# Editing an antibody Fv against a Paenibacillus larvae fibronectin type III domain

A loop tryptophan is the most distinctive residue of this site on a fibronectin type III domain-containing protein from Paenibacillus larvae. Acidic loop residues and short stretches of strand surround it.

Target sequence: MTLKWTPYDFDEKQVEPNYNVYRDGVIAKGVHKPFTTIESLQPNTEYAFKVSAADDNWGDLQFSDEIKVKTK

Starting Fv: VH: EVQLVESGGGLVQPGGSLRLSCAASGFTVSTYRIHWVRQAPGKGLEWVASILPRRGSTYYADSVKGRFTISADTSKNTAYLQMNSLRAEDTAVYYCARRAYDGGTALDYWGQGTLVTVSS VL: DIQMTQSPSSLSASVGDRVTITCRASQSIADFLAWYQQKPGKAPKLLIYSATSLQSGVPSRFSGSRSGTDFTLTISSLQPEDFATYYCQQYLNGILTFGQGTKVEIK

In silico complex, binder last:
Amino acid sequence: MTLKWTPYDFDEKQVEPNYNVYRDGVIAKGVHKPFTTIESLQPNTEYAFKVSAADDNWGDLQFSDEIKVKTK
Amino acid sequence: EVQLVESGGGLVQPGGSLRLSCAASGFTVSTYRIHWVRQAPGKGLEWVASILPRRGSTYYADSVKGRFTISADTSKNTAYLQMNSLRAEDTAVYYCARRAYDGGTALDYWGQGTLVTVSS
Amino acid sequence: DIQMTQSPSSLSASVGDRVTITCRASQSIADFLAWYQQKPGKAPKLLIYSATSLQSGVPSRFSGSRSGTDFTLTISSLQPEDFATYYCQQYLNGILTFGQGTKVEIK
């Protein structure tokens, strides 16, 4: 499954874009691009995802709205 | 072509000071988080400190906080570890390493280390 | 406060054996876990980053896996050059923590 989001406008000192991806309220992974593929999901299951923009130390700066998705 | 070379190790008495250097080549140190990691003889790896020179952000292990200072001179492409109030338990090989861009939080390149011996 | 439990502390194996080393985190660390190999007298070498990704130039017999807070390094067929000590490394809030290490000895 692929999640996509609007790129965050990081300050000039940020080395590269960082995003923390949360699944059901628990941090799942960190990525550099405004999209990611989520694997190992159970079929016919509802998941809640949200994403934060993260600083150079992977600390959360700003969160997205939560999105609920049901797998097939 | 990416290289990190440590220098400045040696024998020092307890309470003494040393300054370690980590000379980088093949990349610009300002945009990478540079770490110091040490290993006492026959022991495991222990993280010591890190710096991201562009932002000036530093972190220290509790065991060295207040005694060690990490810094960088981007014009020389070099990071430093100033070690003060040295103790016998600071005896170790000191490595510098950089955090990978694509490795999230992993350290993709390491120097060969410099030995610090703190002994009376 | 994250604690890492790496096991076993040592093992002996023969060339060709499947070797498994485990690290357990005391709390969720996302995929911010790496595996390193260290040979005597040498600096550590990165094997696996982001829990499951193989570093460039590392043989495909090395693999990493994750189940919740349990992380595993597997060597599918041990080679003579794999005699080394292995470390996991986690990251949270600016702090790196290494596992205690696993020494792999060739029988």
């Amino acid at each position: 499954m692929t999640l996509k989001w609007t790129p965050y406008d990081f300050d000039e000192k940020q080395v590269e874009p960082n995003y923390n991806v949360y699944r059901d309220g628990v941090i799942a992974k960190g990525v550099h691009k405004p999209f990611t593929t989520i694997e190992s999901l159970q079929p016919n299951t509802e998941y809640a995802f949200k994403v934060s923009a993260a600083d150079d130390n992977w600390g959360d700066l700003q969160f997205s709205d939560e999105i609920k998705v049901k797998t097939k | 072509e990416v290289q990190l070379v440590e220098s400045g190790g040696g024998l020092v008495q307890p309470g003494g000071s040393l300054r370690l250097s980590c000379a980088a080549s093949g990349f610009t140190v300002s945009t990478y988080r540079i770490h110091w990691v040490r290993q006492a003889p026959g022991k495991g790896l222990e993280w010591v400190a890190s710096i991201l020179p562009r932002r000036g952000s530093t972190y220290y292990a509790d065991s060295v906080k207040g005694r060690f200072t990490i810094s960088a001179d981007t014009s020389k492409n070099t990071a430093y570890l100033q070690m003060n109030s040295l103790r016998a338990e600071d005896t170790a090989v000191y490595y510098c390493a950089r955090r990978a861009y694509d490795g999230g939080t992993a350290l993709d390149y390491w120097g060969q280390g410099t030995l610090v011996t703190v002994s009376s | 406060d994250i604690q890492m439990t790496q096991s076993p502390s040592s093992l002996s194996a023969s060339v060709g054996d499947r070797v498994t080393i485990t690290c357990r985190a005391s709390q969720s660390i996302a995929d911010f876990l790496a595996w390193y190999q260290q040979k005597p007298g040498k600096a550590p070498k990165l094997l696996i980053y982001s829990a499951t990704s193989l570093q460039s130039g590392v043989p495909s017999r090395f693999s990493g896996s994750r189940s919740g807070t349990d992380f595993t390094l597997t060597i599918s067929s041990l080679q003579p050059e794999d005699f080394a000590t292995y470390y996991c490394q986690q990251y949270l809030n600016g702090i790196l923590t290494f596992g205690q290490g696993t020494k792999v000895e060739i029988k």

All structures and outcomes here come from computation, not experiment. Numbering is sequential along each chain, and the starting Fv is the first running best.

## Heavy-chain Arg33 to Asp and Arg54 to Thr

Problem: How do these edits in CDR-H1 and CDR-H2 fare?

Solution: They rank worse, and no reliable pose emerges. Arg33 grazed target Asn57, and Arg54 lay against target Lys13. Losing positive charge near acidic loops may hurt, but neither edit is tested alone.

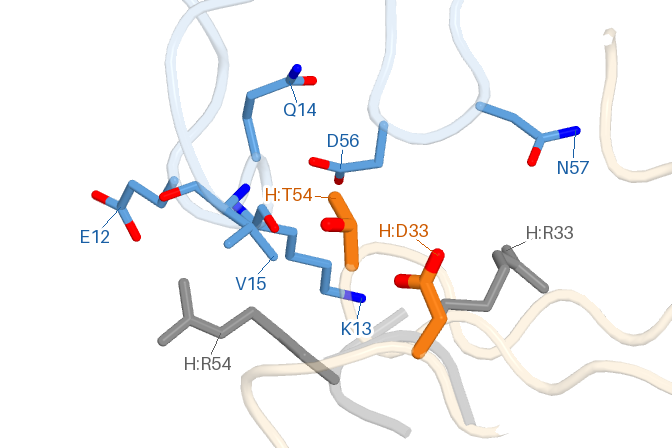
Heavy-chain Arg33 to Asp and Arg54 to Thr, laid onto the earlier pose near target Lys13 and Asn57, with old side chains gray, new ones orange and target residues blue. In every panel, a dashed line is a polar contact in that particular model; the text follows the consensus of the predictions, so the two can differ.

## Light-chain Phe32 to Leu

Problem: Can leucine replace this CDR-L1 ring?

Solution: The edit is computed to be unfavorable. Phe32 rested on target Gly30 and Trp58, whereas the leucine variant cannot be placed confidently. A flat ring probably covers glycine and tryptophan better than a branched chain does.

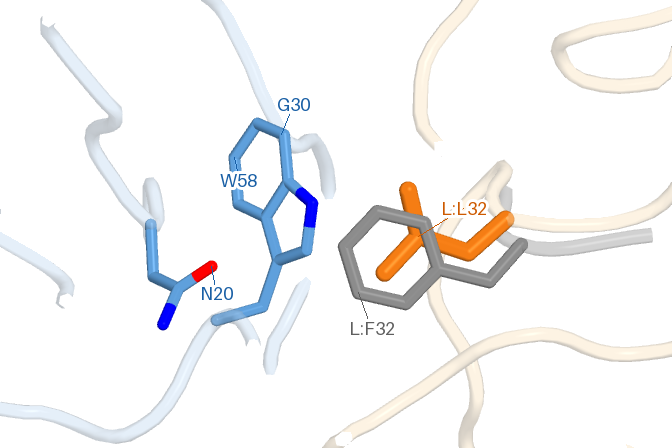
Light-chain Phe32 to Leu, near target Gly30 and Trp58.

## Heavy-chain Arg99 to Val and light-chain Tyr91 to Val

Problem: What does a valine in each CDR3 do?

Solution: The variant ranks worse, with its pose uncertain. Arg99 hydrogen-bonded to the target's Asp56 backbone, while Tyr91 bonded to target Asn57 and lay against Asn57 and Trp58. Valine's short, nonpolar side chain cannot form hydrogen bonds.

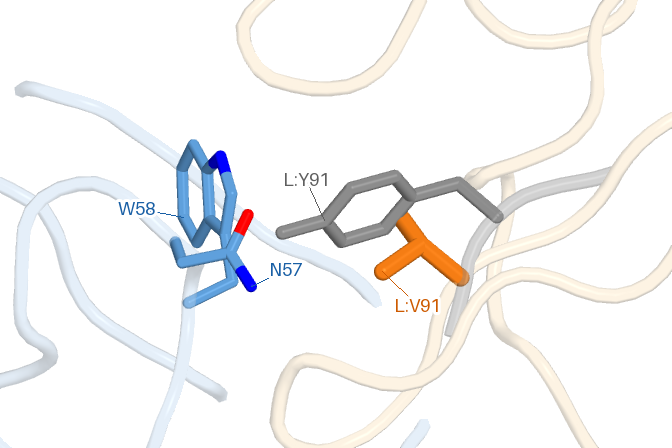
Light-chain Tyr91 to Val, near target Asn57 and Trp58.

## Heavy-chain Arg55 to Lys and light-chain Tyr91 to Arg

Problem: How do these basic residues suit CDR-H2 and CDR-L3?

Solution: Together they are predicted to be damaging, and the docking becomes unreliable. Arg55 formed salt bridges with target Asp11 and Asp56, which lysine may span less well. Tyr91's ring also leaves target Asn57 and Trp58, so either edit could be responsible.

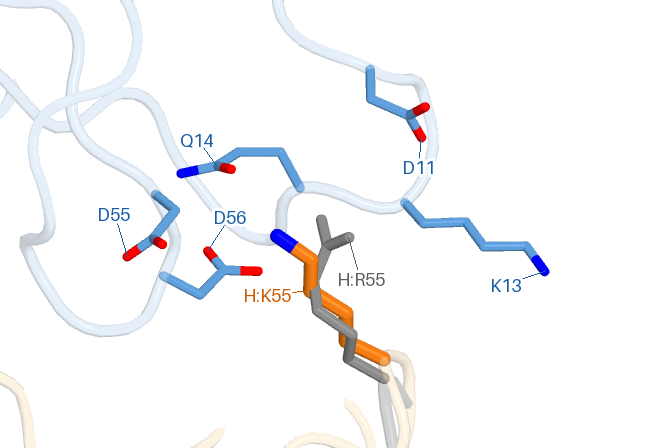
Heavy-chain Arg55 to Lys, near target Asp11, Lys13 and Asp56.

## Light-chain Asp31 to Pro

Problem: What happens with proline in CDR-L1?

Solution: The design ranks worse and lacks a dependable pose. Asp31 touched target Lys29 and hydrogen-bonded to the target's Gly30 backbone. Proline removes that polar side chain and may reshape the loop.

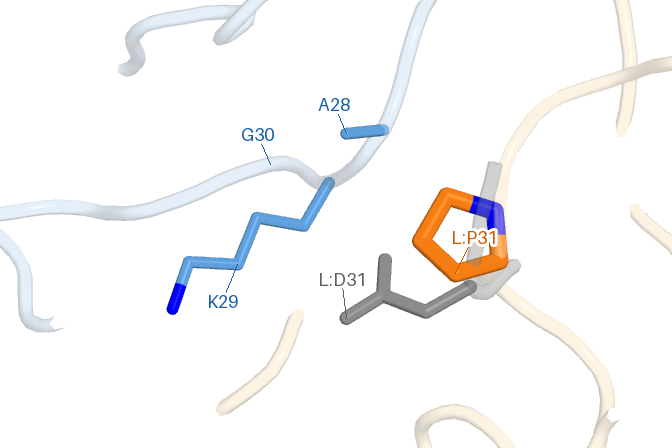
Light-chain Asp31 to Pro, laid onto the earlier pose near target Lys29 and Gly30.

## Heavy-chain Arg33 to Lys and light-chain Phe32 to Met

Problem: How does this pair of CDR1 edits compare?

Solution: Weaker binding is predicted, with no settled pose. Lysine keeps the charge of Arg33, which only brushed target Asn57. Methionine removes the ring from target Gly30 and Trp58, the likelier cause given the leucine result.

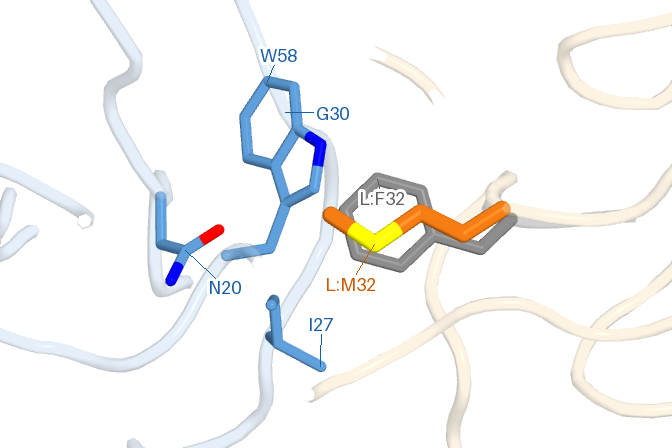
Light-chain Phe32 to Met, near target Gly30 and Trp58.

## Heavy-chain Tyr101 to Trp

Problem: Does a larger ring in CDR-H3 matter?

Solution: It is predicted to be tolerated, ranking about the same, and is not kept. Either ring lies against target Val15 and Glu16. The new bond from Trp101's backbone to target His32 brings no evident gain.

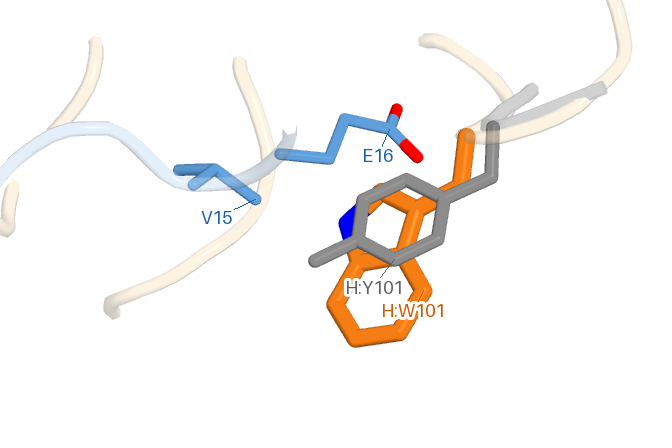
Heavy-chain Tyr101 to Trp, near target Val15 and Glu16.

## Heavy-chain Arg99 to His and light-chain Ala30 to Thr

Problem: What follows from these CDR-H3 and CDR-L1 edits?

Solution: The pair is computed to be unfavorable, leaving the pose unresolved. Histidine may fall short of the target's Asp56 backbone, which Arg99 reached. Threonine may crowd target Ile27 and Lys29, where Ala30 sat.

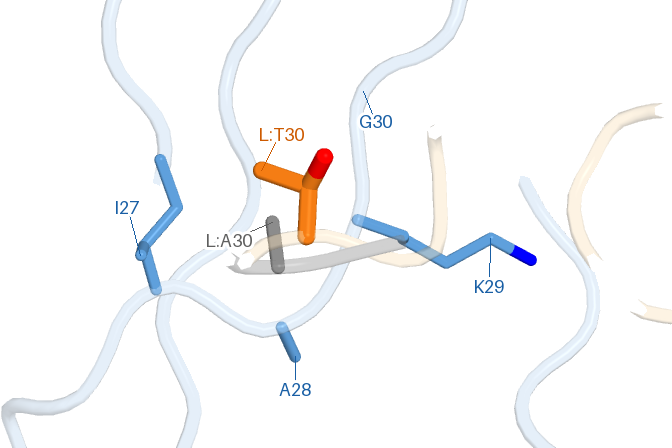
Light-chain Ala30 to Thr, near target Ile27 and Lys29.

## Heavy-chain Tyr101 to Trp and Asp102 to Asn

Problem: What if neighboring CDR-H3 residues change together?

Solution: The ranking is essentially unchanged, so the running best stays. Trp101 still covers target Val15 and Glu16. Asp102 skimmed target His32 and Asn102 skims Glu16 and His32, suggesting that this charge matters little.

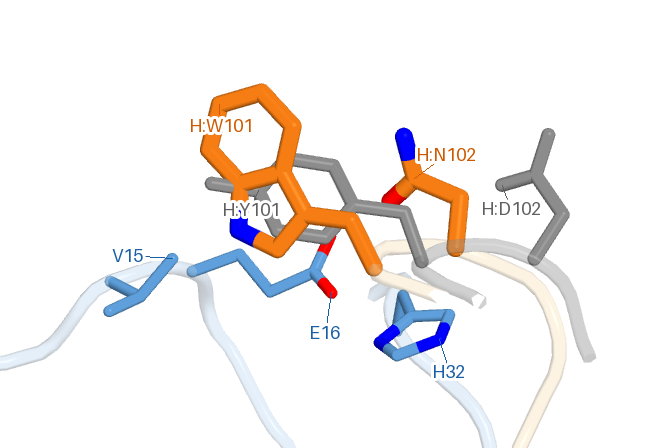
Heavy-chain Tyr101 to Trp and Asp102 to Asn, near target Val15, Glu16 and His32.

## Light-chain Ser28 to Ala and Asn93 to Arg

Problem: How do these edits in CDR-L1 and CDR-L3 fare?

Solution: They rank better and become the running best. Asn93 hardly reached target Asn57, but Arg93 hydrogen-bonds to the target's Tyr22 and Trp58 backbone and forms a salt bridge with its Asp60. Ala28 gives up serine's bond to the target's Ile27 backbone. Packing also lapses between heavy-chain Tyr101 and target Glu16, and between light-chain Tyr91 and target Trp58. Arginine's reach and charge plausibly outweigh these losses, though its effect is not isolated.

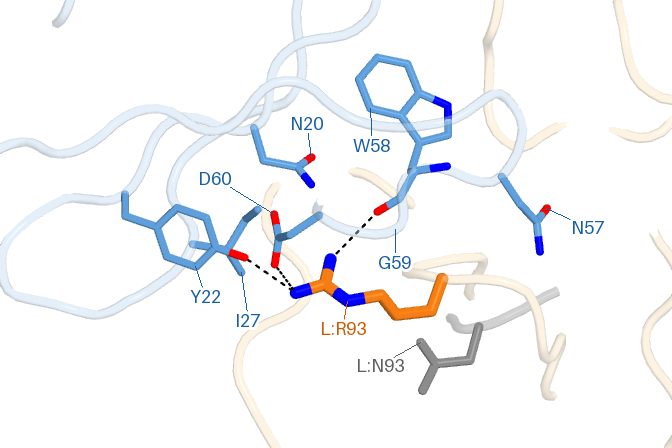
Light-chain Asn93 to Arg, near target Tyr22, Trp58 and Asp60.

## Light-chain Leu92 to Phe

Problem: What does an aromatic ring do at this CDR-L3 position?

Solution: The variant is predicted to bind more tightly and is carried forward. Both side chains rest on target Ile27. The broader ring may cover that hydrophobic strand residue more fully, though the contacts alone do not explain the gain.

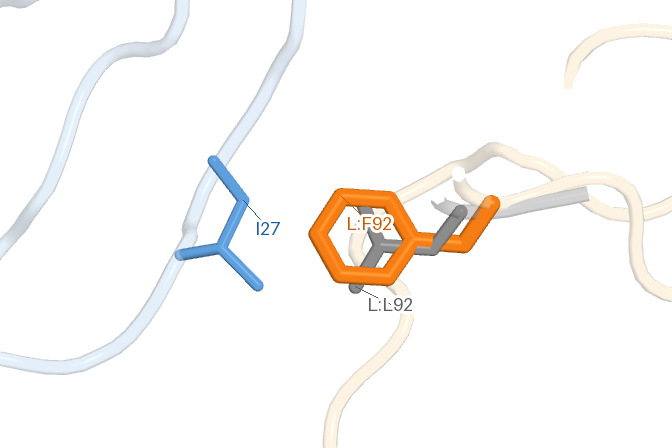
Light-chain Leu92 to Phe, near target Ile27.

## Heavy-chain Gly104 to Leu

Problem: What comes of adding a side chain here in CDR-H3?

Solution: The edit is computed to be favorable and joins the running best. Glycine scarcely met target His32, while leucine nestles against His32 and Trp58, probably filling empty space. In the heavy chain, Arg33 gains a hydrogen bond to target Asn57, Asp102 settles on target His32, and the Gly103 backbone switches its bond from target His32 to Trp58.

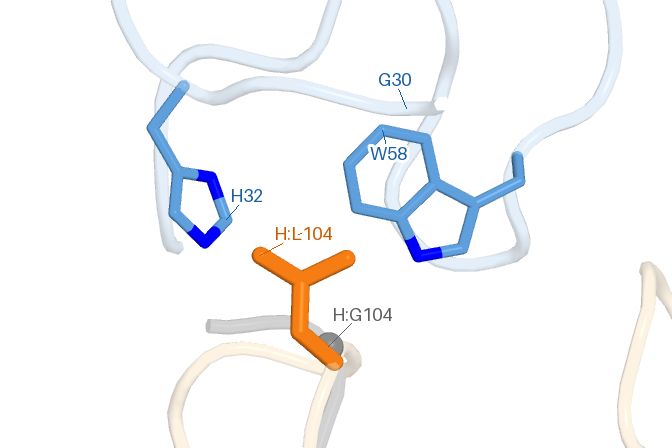
Heavy-chain Gly104 to Leu, near target His32 and Trp58.

## Heavy-chain Tyr59 to Trp and Leu104 to Ile

Problem: How do these similar side chains suit CDR-H2 and CDR-H3?

Solution: The design ranks far worse. Trp59 still meets target Asn57, and Ile104 still meets target His32 and Trp58. Heavy-chain Arg99 loses a hydrogen bond to target Asn57, while heavy-chain Arg33 and Arg54 gain bonds to the target backbone. These shifts do not explain so large a drop.

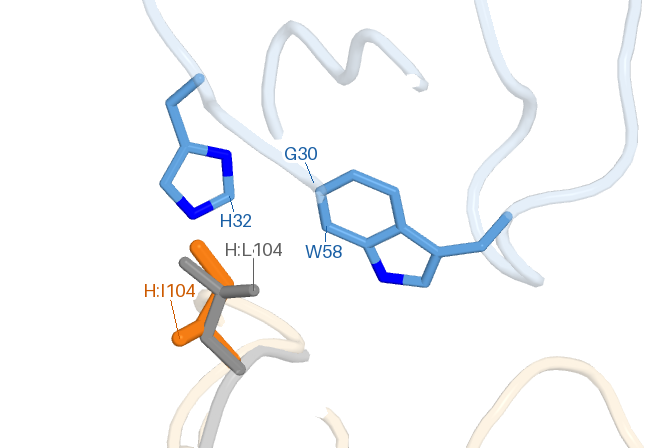
Heavy-chain Leu104 to Ile, near target His32 and Trp58.

## Light-chain Phe92 to Leu and Arg93 to Ile

Problem: What do adjacent aliphatic residues do in CDR-L3?

Solution: Much weaker binding is predicted, and no trustworthy pose remains. Phe92 lay against target Ile27 and Trp58. Isoleucine cannot reproduce Arg93's side-chain bonds to target Tyr22, Trp58 and Asp60. That is probably the greater loss, since earlier designs docked with Leu92.

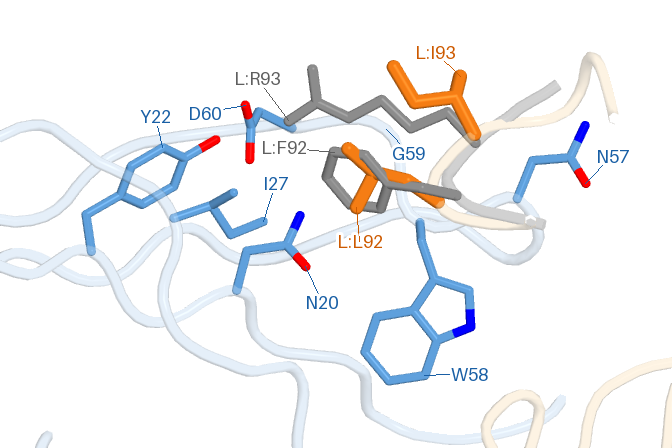
Light-chain Phe92 to Leu and Arg93 to Ile, near target Tyr22, Ile27, Trp58 and Asp60.

## Heavy-chain Tyr101 to Trp and light-chain Ala28 to Ser

Problem: How do these previously seen residues work together?

Solution: They are computed to be unfavorable. Ser28 regains its bond to the target's Ile27 backbone, but Trp101 keeps only target Glu16, losing Val15, and light-chain Phe32 leaves target Gly30. The lost packing may outweigh the restored bond.

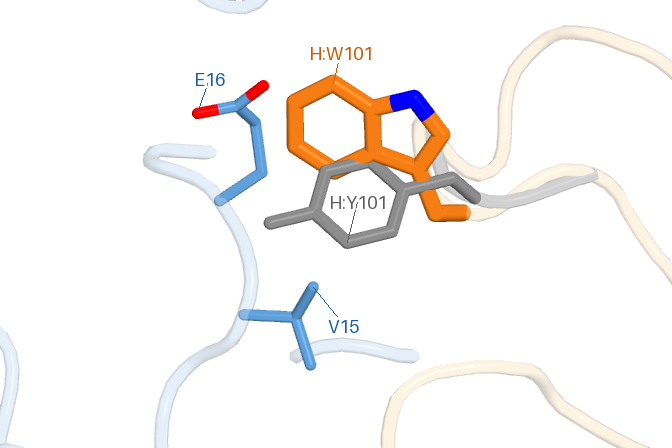
Heavy-chain Tyr101 to Trp, near target Val15 and Glu16.

## Heavy-chain Arg99 to Lys

Problem: Are these basic residues interchangeable in CDR-H3?

Solution: Lysine ranks worse. Arg99 hydrogen-bonded to the target's Asp56 backbone and to Asn57, whereas Lys99 only grazes target Asp56 and Trp58. Charge alone seems insufficient without arginine's broad group of hydrogen-bond donors.

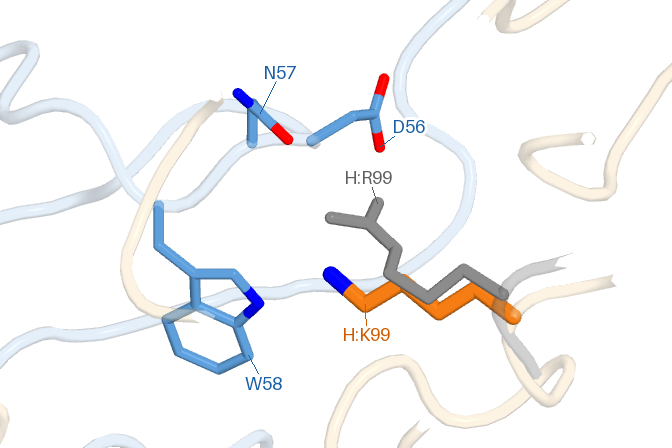
Heavy-chain Arg99 to Lys, near target Asp56, Asn57 and Trp58.

## Heavy-chain Thr105 to Pro and light-chain Tyr91 to His

Problem: What does a new ring in each CDR3 do?

Solution: The pair is predicted to be advantageous and becomes the running best. Pro105 lies against target Trp58, with which threonine had no lasting contact. Neither Tyr91, by this stage, nor His91 touches the target steadily. In the heavy chain, Arg33 and Arg99 take over from Arg55 in forming salt bridges with target Asp56, and Gly103 replaces Asp102 at target His32. Proline often stacks well on tryptophan, but the credit cannot be divided between the edits.

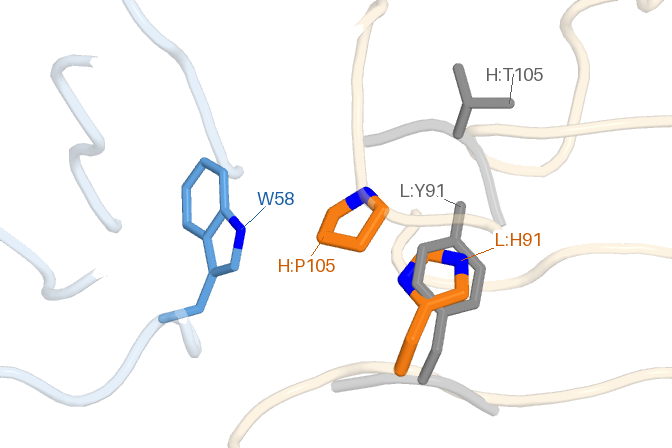
Heavy-chain Thr105 to Pro and light-chain Tyr91 to His, with target Trp58.

## Heavy-chain Tyr59 to Arg and Pro105 to Asn

Problem: How do these polar residues suit CDR-H2 and CDR-H3?

Solution: The variant ranks worse. Arg59 touches target Asn57 as tyrosine did, and Asn105 trades packing on target Trp58 for a hydrogen bond to it. Target Asp56 regains its salt bridge with heavy-chain Arg55 but loses those with heavy-chain Arg33 and Arg99, which may explain the decline.

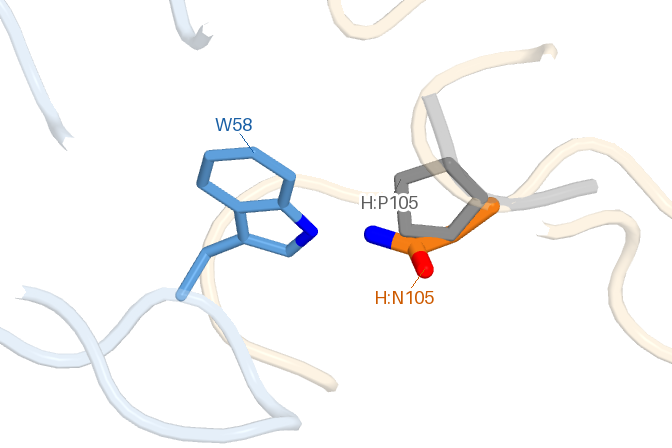
Heavy-chain Pro105 to Asn, with target Trp58.

## The resulting design and what the target wants

The overall best carries heavy-chain Leu104 and Pro105 with light-chain Ala28, His91, Phe92 and Arg93. It ranks far better than the start, and its interface is predicted with confidence.

Final Fv: VH: EVQLVESGGGLVQPGGSLRLSCAASGFTVSTYRIHWVRQAPGKGLEWVASILPRRGSTYYADSVKGRFTISADTSKNTAYLQMNSLRAEDTAVYYCARRAYDGLPALDYWGQGTLVTVSS VL: DIQMTQSPSSLSASVGDRVTITCRASQAIADFLAWYQQKPGKAPKLLIYSATSLQSGVPSRFSGSRSGTDFTLTISSLQPEDFATYYCQQHFRGILTFGQGTKVEIK

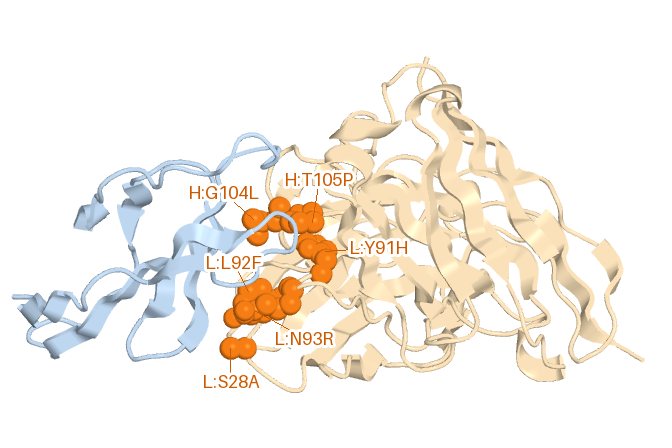
The final complex, with the target pale blue, the binder pale orange and side chains that differ from the start as orange spheres.

The predictions favor nonpolar cover for target Trp58 and neighboring Gly30, supplied by light-chain Phe32 and heavy-chain Leu104 and Pro105. They also favor hydrophobic packing on target Ile27, from light-chain Ala30 and Phe92. Heavy-chain Leu52 and Tyr101 cover target Val15, where enlarging the tyrosine brings no gain.

Around the acidic loops, the predictions favor arginine: heavy-chain Arg33 and Arg99 for target Asp56 and Asn57, heavy-chain Arg55 for target Asp11, and light-chain Arg93 for target Tyr22 and Asp60.

Single edits argue against heavy-chain Lys99 and light-chain Leu32 or Pro31. Paired edits also counsel against replacing the other arginines or heavy-chain Tyr59, Leu104 and Pro105, even with similar side chains, although the individual costs remain uncertain.